Biochemist: The target is flavin reductase from Actinomycetes: MTQDTGVTLDSYGLRRIFGLFATGVTVITSIGSDGNWIGKTVNSFTSVSLAPPRVLFCVHQDSPMLHVLRERRVFAVNILEEGQEGVSRAFASRNGPRFGATECSTGDTGVPILNEALGFLECHVVAEHDGGDHAIVIGQVARVGRLRGERPLTFFNSAHTRLIS

The starting binder is: MSERQLLRDMRRDTRRMIAALEAGDDDEVDFLASPPLGDGDDPEEELFESMLRIVNAAEPDEEVRELREMIERARALDRARRARQ

Computed backbone of the complex, before any changes:
């Protein structure tokens, strides 16, 4: 018996389909109780509400980021600029913190802000929901800034790409 | 996405993974295994297992057999890499 009914629901097939939905790219940043910065590239960022100002993103249930967020309850969303593919890769890697890949400032809550990003949102965690193999993190926005560049780094077809014009 | 397009994508992705593994390019291995959305506990092994489930369910032919062998080779290279770490 064949299973030729189109794209499989296996994770590889789902990744290929998810990749058809073009997104921006963000680095979520925070600070651990040990004072060390942590950062993780995600493309799941979404605005949720204007009043109150809220956003969400998703991280894997096993991610060290989730542990930090549960303890410290602060983070920043750094929206990447089109030239920051290297930064995106550095914070997607499991080989430890890669903050040397870019210049950072310290936010009001102690979280790192990536100076070369297109913009940022500094947030407090207000909720966490079970999404299956990922947790959905809801943040309330405390501060925002527009930083550098004109165009975002994007993700499409399972690859980094850029907007035209 | 048709099954044929999925298998072509998988062959391309597997070739890229083998190249990254042979070059010792750990950042590229991590990128290919864990796109920004999915960063699980062992993303390389989950990726290979998912690819093999799809390939093993496909109608057997020469291309499917060659692809299975490529995926198993990538997995073996990754396991050897991880054993050295």
């Amino acid at each position: 018996m064949t299973q030729d009914t189109g794209v499989t629901l296996d994770s590889y097939g789902l990744r290929r389909i998810f990749g058809l939905f073009a997104t921006g790219v963000t680095v979520i940043t925070s600070i651990g109780s040990d004072g060390n910065w942590i950062g993780k590239t995600v493309n799941s960022f979404t605005s949720v509400s204007l009043a109150p100002p809220r956003v969400l993103f998703c991280v894997h249930q096993d991610s060290p980021m989730l542990h930090v967020l549960r303890e410290r309850r602060v983070f920043a969303v750094n929206i990447l600029e089109e030239g920051q593919e290297g930064v995106s890769r550095a914070f997607a890697s499991r080989n430890g913190p890669r903050f040397g890949a870019t210049e950072c400032s310290t936010g009001d809550t102690g979280v790192p802000i990536l100076n070369e990003a297109l913009g940022f949102l500094e947030c407090h965690v207000v909720a966490e929901h079970d999404g299956g193999d990922h947790a959905i993190v809801i943040g309330q926005v405390a501060r925002v800034g527009r930083l550098r560049g004109e165009r975002p780094l994007t993700f499409f077809n399972s690859a980094h790409t850029r907007l035209i014009s | 996405m048709s099954e044929r397009q999925l298998l072509r994508d998988m062959r391309r992705d597997t070739r890229r993974m083998i190249a990254a593994l042979e070059a010792g390019d750990d950042d590229e291995v991590d990128f290919l295994a864990s796109p920004p959305l999915g960063d699980g506990d062992d993303p390389e092994e989950e990726l290979f297992e998912s690819m093999l489930r799809i390939v093993n369910a496909a109608e057997p032919d020469e291309e499917v057999r060659e692809l299975r062998e490529m995926i198993e080779r990538a997995r073996a290279l990754d396991r050897a890499r991880r054993a050295r770490q």

Structural biologist: Every structure and binding outcome here comes from computation rather than experiment.

Biochemist: The first mutant changes binder aspartate 30 to arginine. Asp30, in helix 2, hydrogen-bonds to target Ser93 and forms a salt bridge with target Arg94. Is it predicted to retain less affinity than the starting template?

Structural biologist: Yes, less, so the template stays. Arg30 merely rests against Ser93, and binder Pro43 and Glu44 also lose hold of Arg94. A positive charge probably suits this arginine-bearing loop poorly.

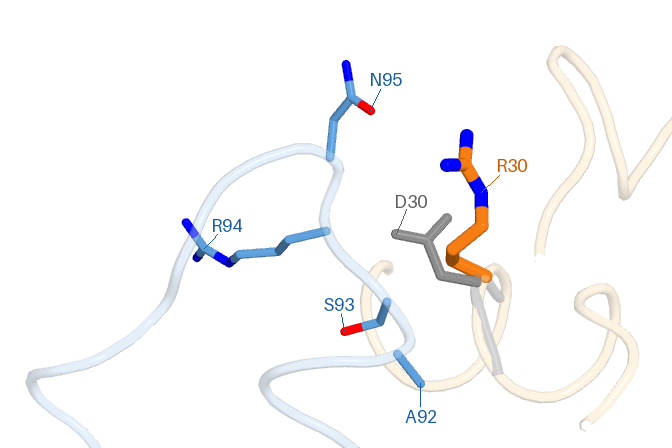
Aspartate 30 to arginine beside target Ser93 and Arg94, with the old side chain gray, the new one orange and target residues blue. These views use one predicted model apiece and draw its polar contacts as dashes; the text goes by what most predictions agree on, which may be fewer bonds.

Biochemist: Next come arginine 12 to glutamine and arginine 53 to glutamate. Arg12 lies near a like charge, target Arg16, while Arg53 in helix 3 pairs with target Asp10. What affinity change is expected?

Structural biologist: A predicted decrease. Gln12 makes no stable contact, and Glu53 hardly reaches Asp10. Setting one acid beside another may cost more than relieving the arginine repulsion gains, though the two mutations aren't separated.

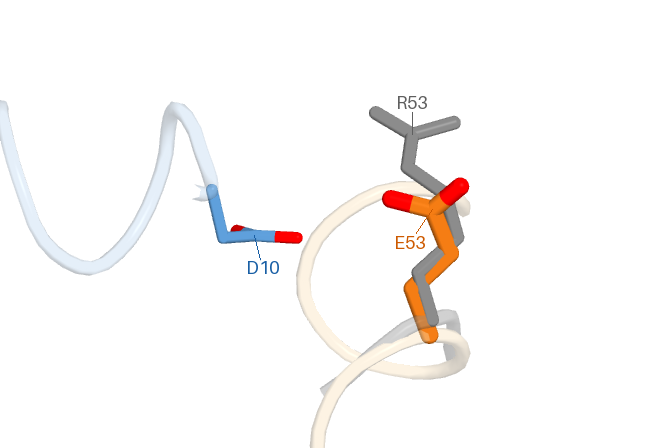
Arginine 53 to glutamate, with target Asp10.

Biochemist: What's the modelled outcome of methionine 1 to aspartate with methionine 10 to tyrosine? Met1 lies against target Arg16 and Ile17, and Met10 in helix 1 against target Tyr12.

Structural biologist: A large reduction in predicted binding. The mutant cannot be placed reliably on the target, so its contacts are unknown. Either methionine's flexible, nonpolar packing could be what is missing.

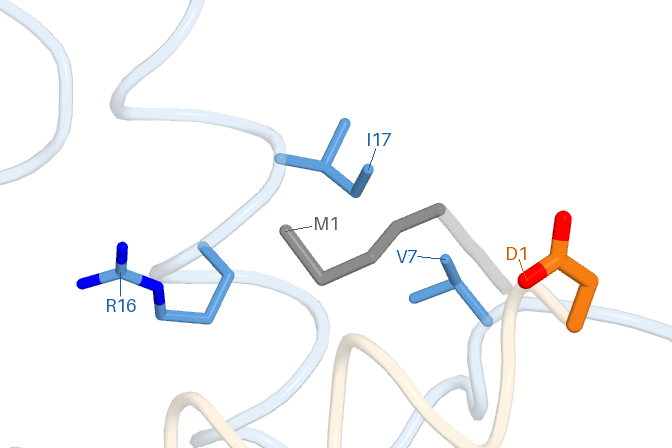
Methionine 1 to aspartate, overlaid on the template's pose, with target Val7, Arg16 and Ile17.

Biochemist: Glu3, in binder helix 1, has no lasting target contact. Briefly, what should glutamate 3 to leucine do?

Structural biologist: It is expected to enhance binding, and becomes the template. Leu3 makes a backbone hydrogen bond to target Asp4, and binder Leu6 now reaches target Gly13. Removing a negative charge near Asp4 may let the helix settle closer.

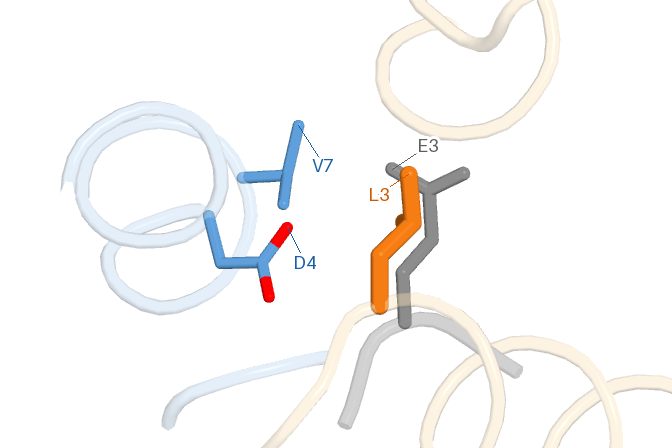
Glutamate 3 to leucine, with target Asp4 and Val7.

Biochemist: Now aspartate 41 to proline and methionine 51 to phenylalanine. Asp41, in the binder's loop, sits near target Asp62, and Met51 in helix 3 touches target Tyr12. Does predicted affinity fall?

Structural biologist: No, it rises, and both mutations carry forward. Pro41 forms a backbone hydrogen bond to target Arg94, and Phe51 still contacts Tyr12. Less repulsion between acids and a stiffer loop are plausible reasons, but the phenylalanine may contribute too.

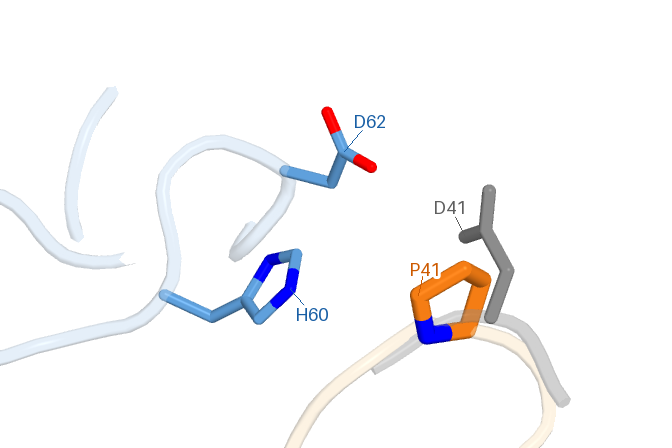
Aspartate 41 to proline, with target His60 and Asp62.

Biochemist: What change is expected from serine 34 to glycine with proline 35 to methionine? Ser34, at the end of helix 2, grazes target Arg15 and Ala92, and Pro35 rests on target Phe155.

Structural biologist: An increase in predicted affinity, making this the template. Gly34 only brushes Arg15, but Met35 hydrogen-bonds to it through the backbone and packs against target Asn43 and Phe155. Binder Pro36 also reaches Phe155. Together, a freer backbone and a longer side chain may fit this surface more closely.

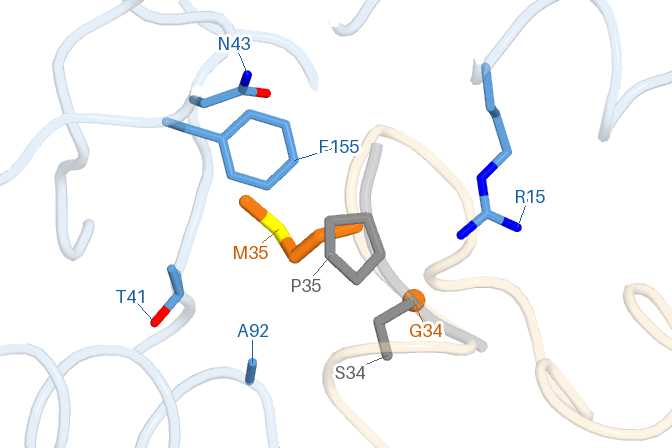
Serine 34 to glycine and proline 35 to methionine, with target Arg15, Asn43 and Phe155.

Biochemist: Given those Met35 contacts, what's the computed outcome of methionine 35 to glutamate?

Structural biologist: No meaningful shift, so methionine stays. Glu35 keeps Phe155 and adds target Ser158, while giving up Arg15 and Asn43. The position seems to tolerate a long, flexible side chain even when it is charged.

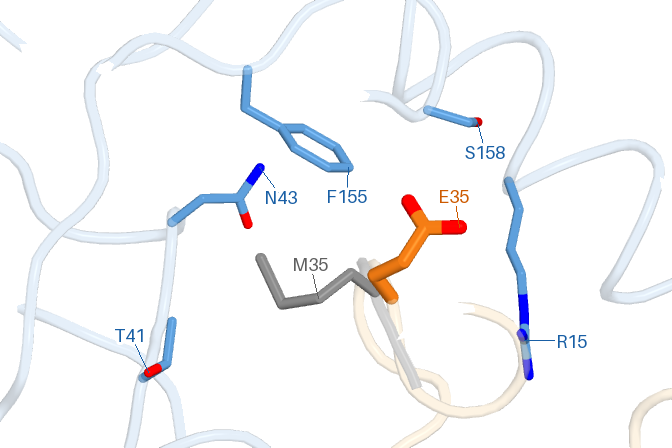
Methionine 35 to glutamate, with target Arg15, Asn43, Phe155 and Ser158.

Biochemist: Take leucine 32 to isoleucine and phenylalanine 51 to lysine. Leu32, in helix 2, has a backbone hydrogen bond to target Arg15, and Phe51 lies on target Tyr12. In short, the expected effect?

Structural biologist: Stronger predicted binding, and both join the template. Each position keeps its contact, so Tyr12 apparently needs no aromatic partner here. Elsewhere, binder Asp13 regains a salt bridge with target Arg16, and binder Arg16 hydrogen-bonds to the backbone of target Ser158. Those adjustments may explain the gain, but neither mutation can be singled out.

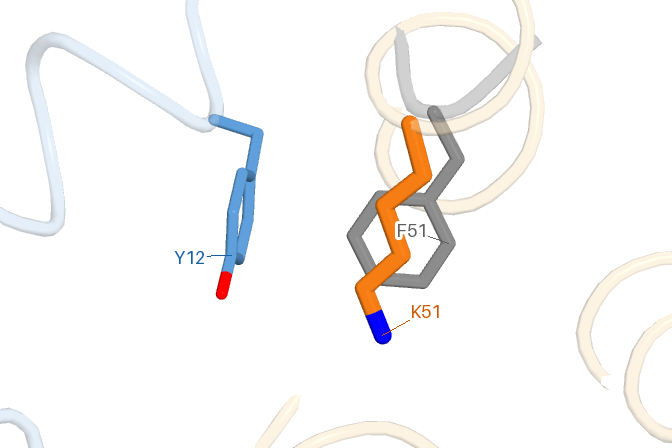
Phenylalanine 51 to lysine, with target Tyr12.

Biochemist: Also in helix 2 are aspartate 27 to tyrosine and alanine 33 to glutamine. Asp27 touches target Arg89 and pairs with target Arg98, while Ala33's backbone bonds to target Arg15. Is this mutant predicted to hold less affinity?

Structural biologist: Yes, far less. The binder shifts position. Tyr27 contacts Arg89 but has no salt bridge to Arg98, and Gln33 makes no consistent contact. The lost charge, the added bulk or both could be responsible.

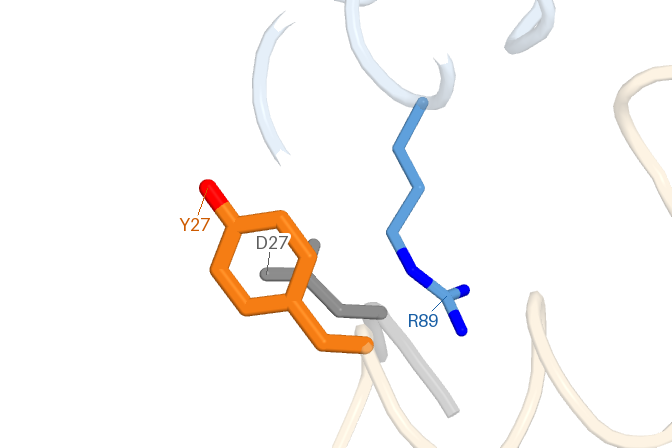
Aspartate 27 to tyrosine beside target Arg89, with the template overlaid on the mutant's pose.

Biochemist: What affinity change is expected for leucine 3 to glutamine with proline 43 to alanine? Leu3 now just skims target Val7, and Pro43, opening helix 3, skims target Arg94.

Structural biologist: None to speak of in the prediction, and the template stands. Gln3 has no stable contact, while Ala43 still grazes Arg94. Both look peripheral, and the earlier gain at position 3 may reflect removing glutamate more than adding leucine.

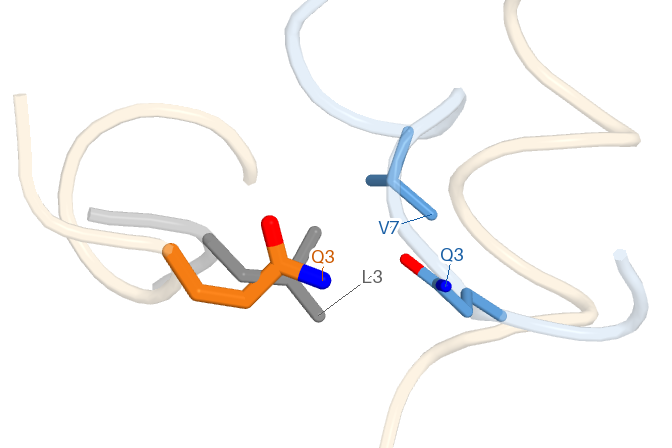
Leucine 3 to glutamine, with target Gln3 and Val7.

Biochemist: What's the modelled outcome of phenylalanine 31 to tyrosine with glycine 40 to alanine? Phe31, in helix 2, nestles against target Arg89, Phe155 and His160. Gly40, in the loop, scarcely meets target His60.

Structural biologist: A large reduction in predicted binding. Tyr31 keeps all three partners and even hydrogen-bonds to His160, and Ala40 still grazes His60. However, binder Asp27 and Glu28 stop packing against Arg89. The hydroxyl may crowd the site, or the loop may need glycine's flexibility.

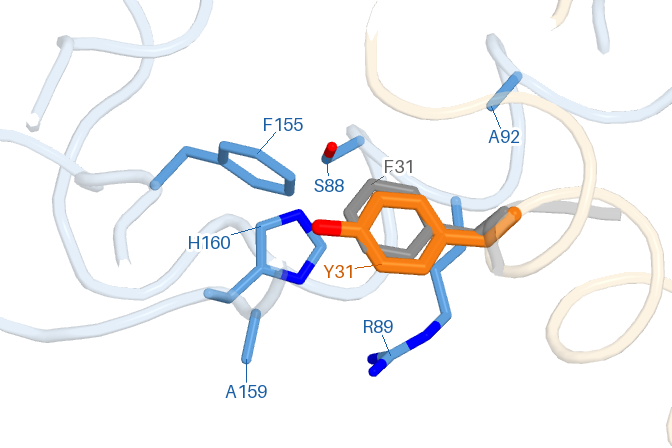
Phenylalanine 31 to tyrosine, with target Arg89, Phe155 and His160.

Biochemist: Consider leucine 6 to isoleucine and lysine 51 to isoleucine. Leu6, in helix 1, contacts target Tyr12, Gly13 and Arg16, and Lys51 shares Tyr12. What is the expected effect, briefly?

Structural biologist: They are expected to diminish binding. Both isoleucines touch Tyr12, but Ile6 misses Gly13 and Arg16. Branching closer to the backbone may fit less well at position 6, though position 51 could share the cost.

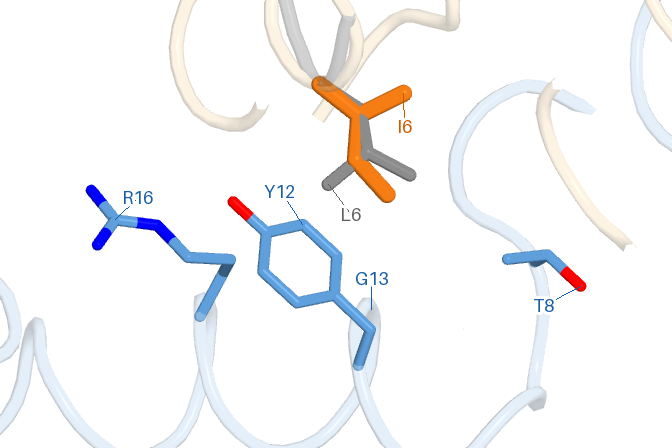
Leucine 6 to isoleucine, with target Tyr12, Gly13 and Arg16.

Biochemist: And leucine 6 to phenylalanine alone, starting from those same three contacts? Is less affinity predicted?

Structural biologist: Yes, less. Phe6 keeps Gly13 and Arg16 but trades Tyr12 for target Thr8, and binder Met1 comes away from target Arg16 and Ile17. Taken with isoleucine, this suggests that leucine's shape matters beyond its hydrophobicity.

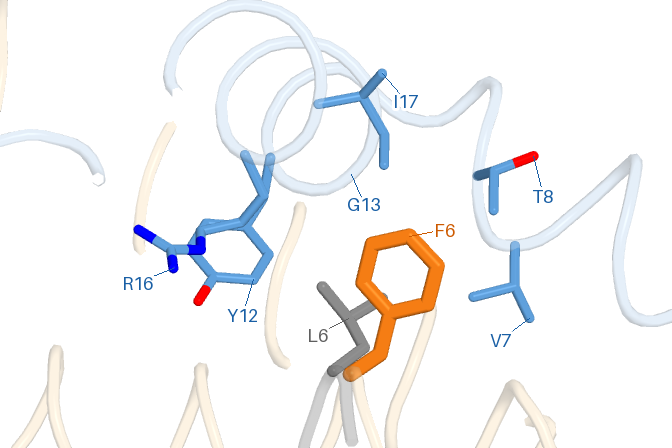
Leucine 6 to phenylalanine, with target Thr8, Tyr12, Gly13 and Arg16.

Biochemist: What change is expected from glutamate 28 to valine with alanine 57 to serine? Glu28, in helix 2, forms a salt bridge with target Arg89, and Ala57 in helix 3 brushes target Val7.

Structural biologist: A large decrease in predicted affinity. Val28 has no lasting contact, Ser57 remains marginal, and binder Asp13 no longer packs against target Tyr12. The missing salt bridge is the likelier cause, although it isn't tested alone.

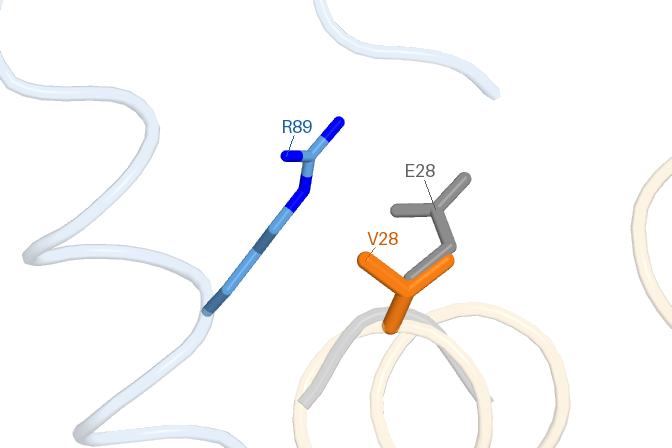
Glutamate 28 to valine, with target Arg89.

Biochemist: What's the computed outcome of alanine 33 to leucine with arginine 53 to phenylalanine? Ala33 has its backbone bond to target Arg15, and Arg53 its salt bridge with target Asp10.

Structural biologist: A reduction in predicted binding. Leu33 preserves the backbone bond. Phe53 lies against target Val7 and Asp10 but cannot pair with the charge. That packing probably fails to replace the salt bridge, though leucine's bulk may also count.

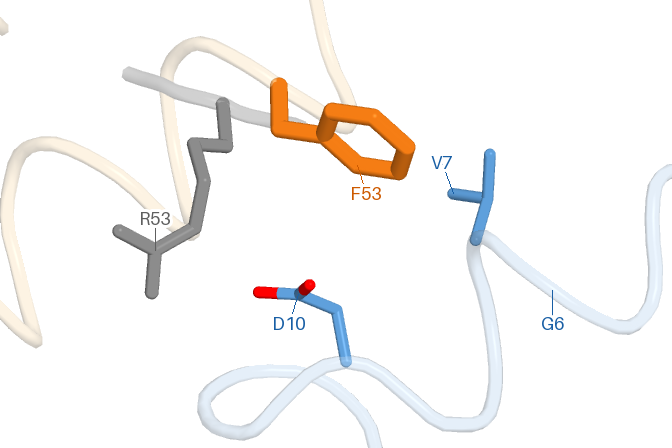
Arginine 53 to phenylalanine, with target Val7 and Asp10.

Biochemist: In brief, what should arginine 53 to lysine do, at that same salt bridge with Asp10?

Structural biologist: It is expected to weaken binding. Lys53 keeps the bridge, so the local contacts don't explain the loss. Some distant packing disappears, including binder Met35 against target Val42. Positive charge alone seems insufficient, and arginine's broader, flat tip may matter.

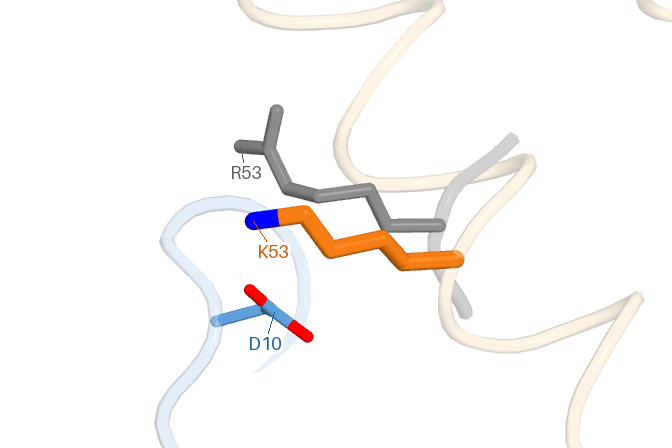
Arginine 53 to lysine, with target Asp10.

Biochemist: Which design comes out best overall?

Structural biologist: The template carrying Leu3, Ile32, Gly34, Met35, Pro41 and Lys51. It is predicted to bind far better than the start, with a confidently modelled interface. Its sequence is: MSLRQLLRDMRRDTRRMIAALEAGDDDEVDFIAGMPLGDGPDPEEELFESKLRIVNAAEPDEEVRELREMIERARALDRARRARQ

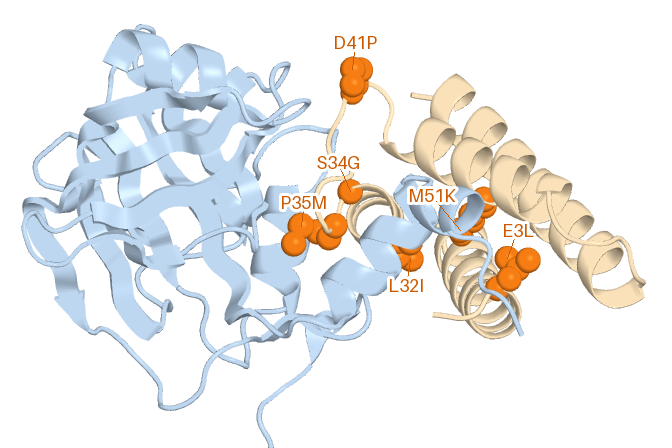
The final complex, with the target pale blue, the binder pale orange and side chains that differ from the start as orange spheres.

Biochemist: What does this target want from a binder?

Structural biologist: The predictions favor surrounding target Tyr12 with the binder's nonpolar Leu6, Met10, Leu47 and Ile54, plus a hydrogen bond from Asp13. Binder Phe31 and a long, flexible residue at 35 cover target Phe155, while the backbone nearby bonds to target Arg15.

They also favor acids facing the target's arginines: Asp9 and Asp13 at Arg16, Asp27 at Arg98, Glu28 at Arg89, and Asp30, Asp42 and Glu44 around Arg94. Target Asp10 is best met by arginine at 53.

The predictions argue against arginine at 30, phenylalanine at 6 and lysine at 53. With less certainty, because those mutations come in pairs, they discourage removing the acids at 27 and 28, replacing Met1 and Met10, or enlarging Phe31 and Gly40.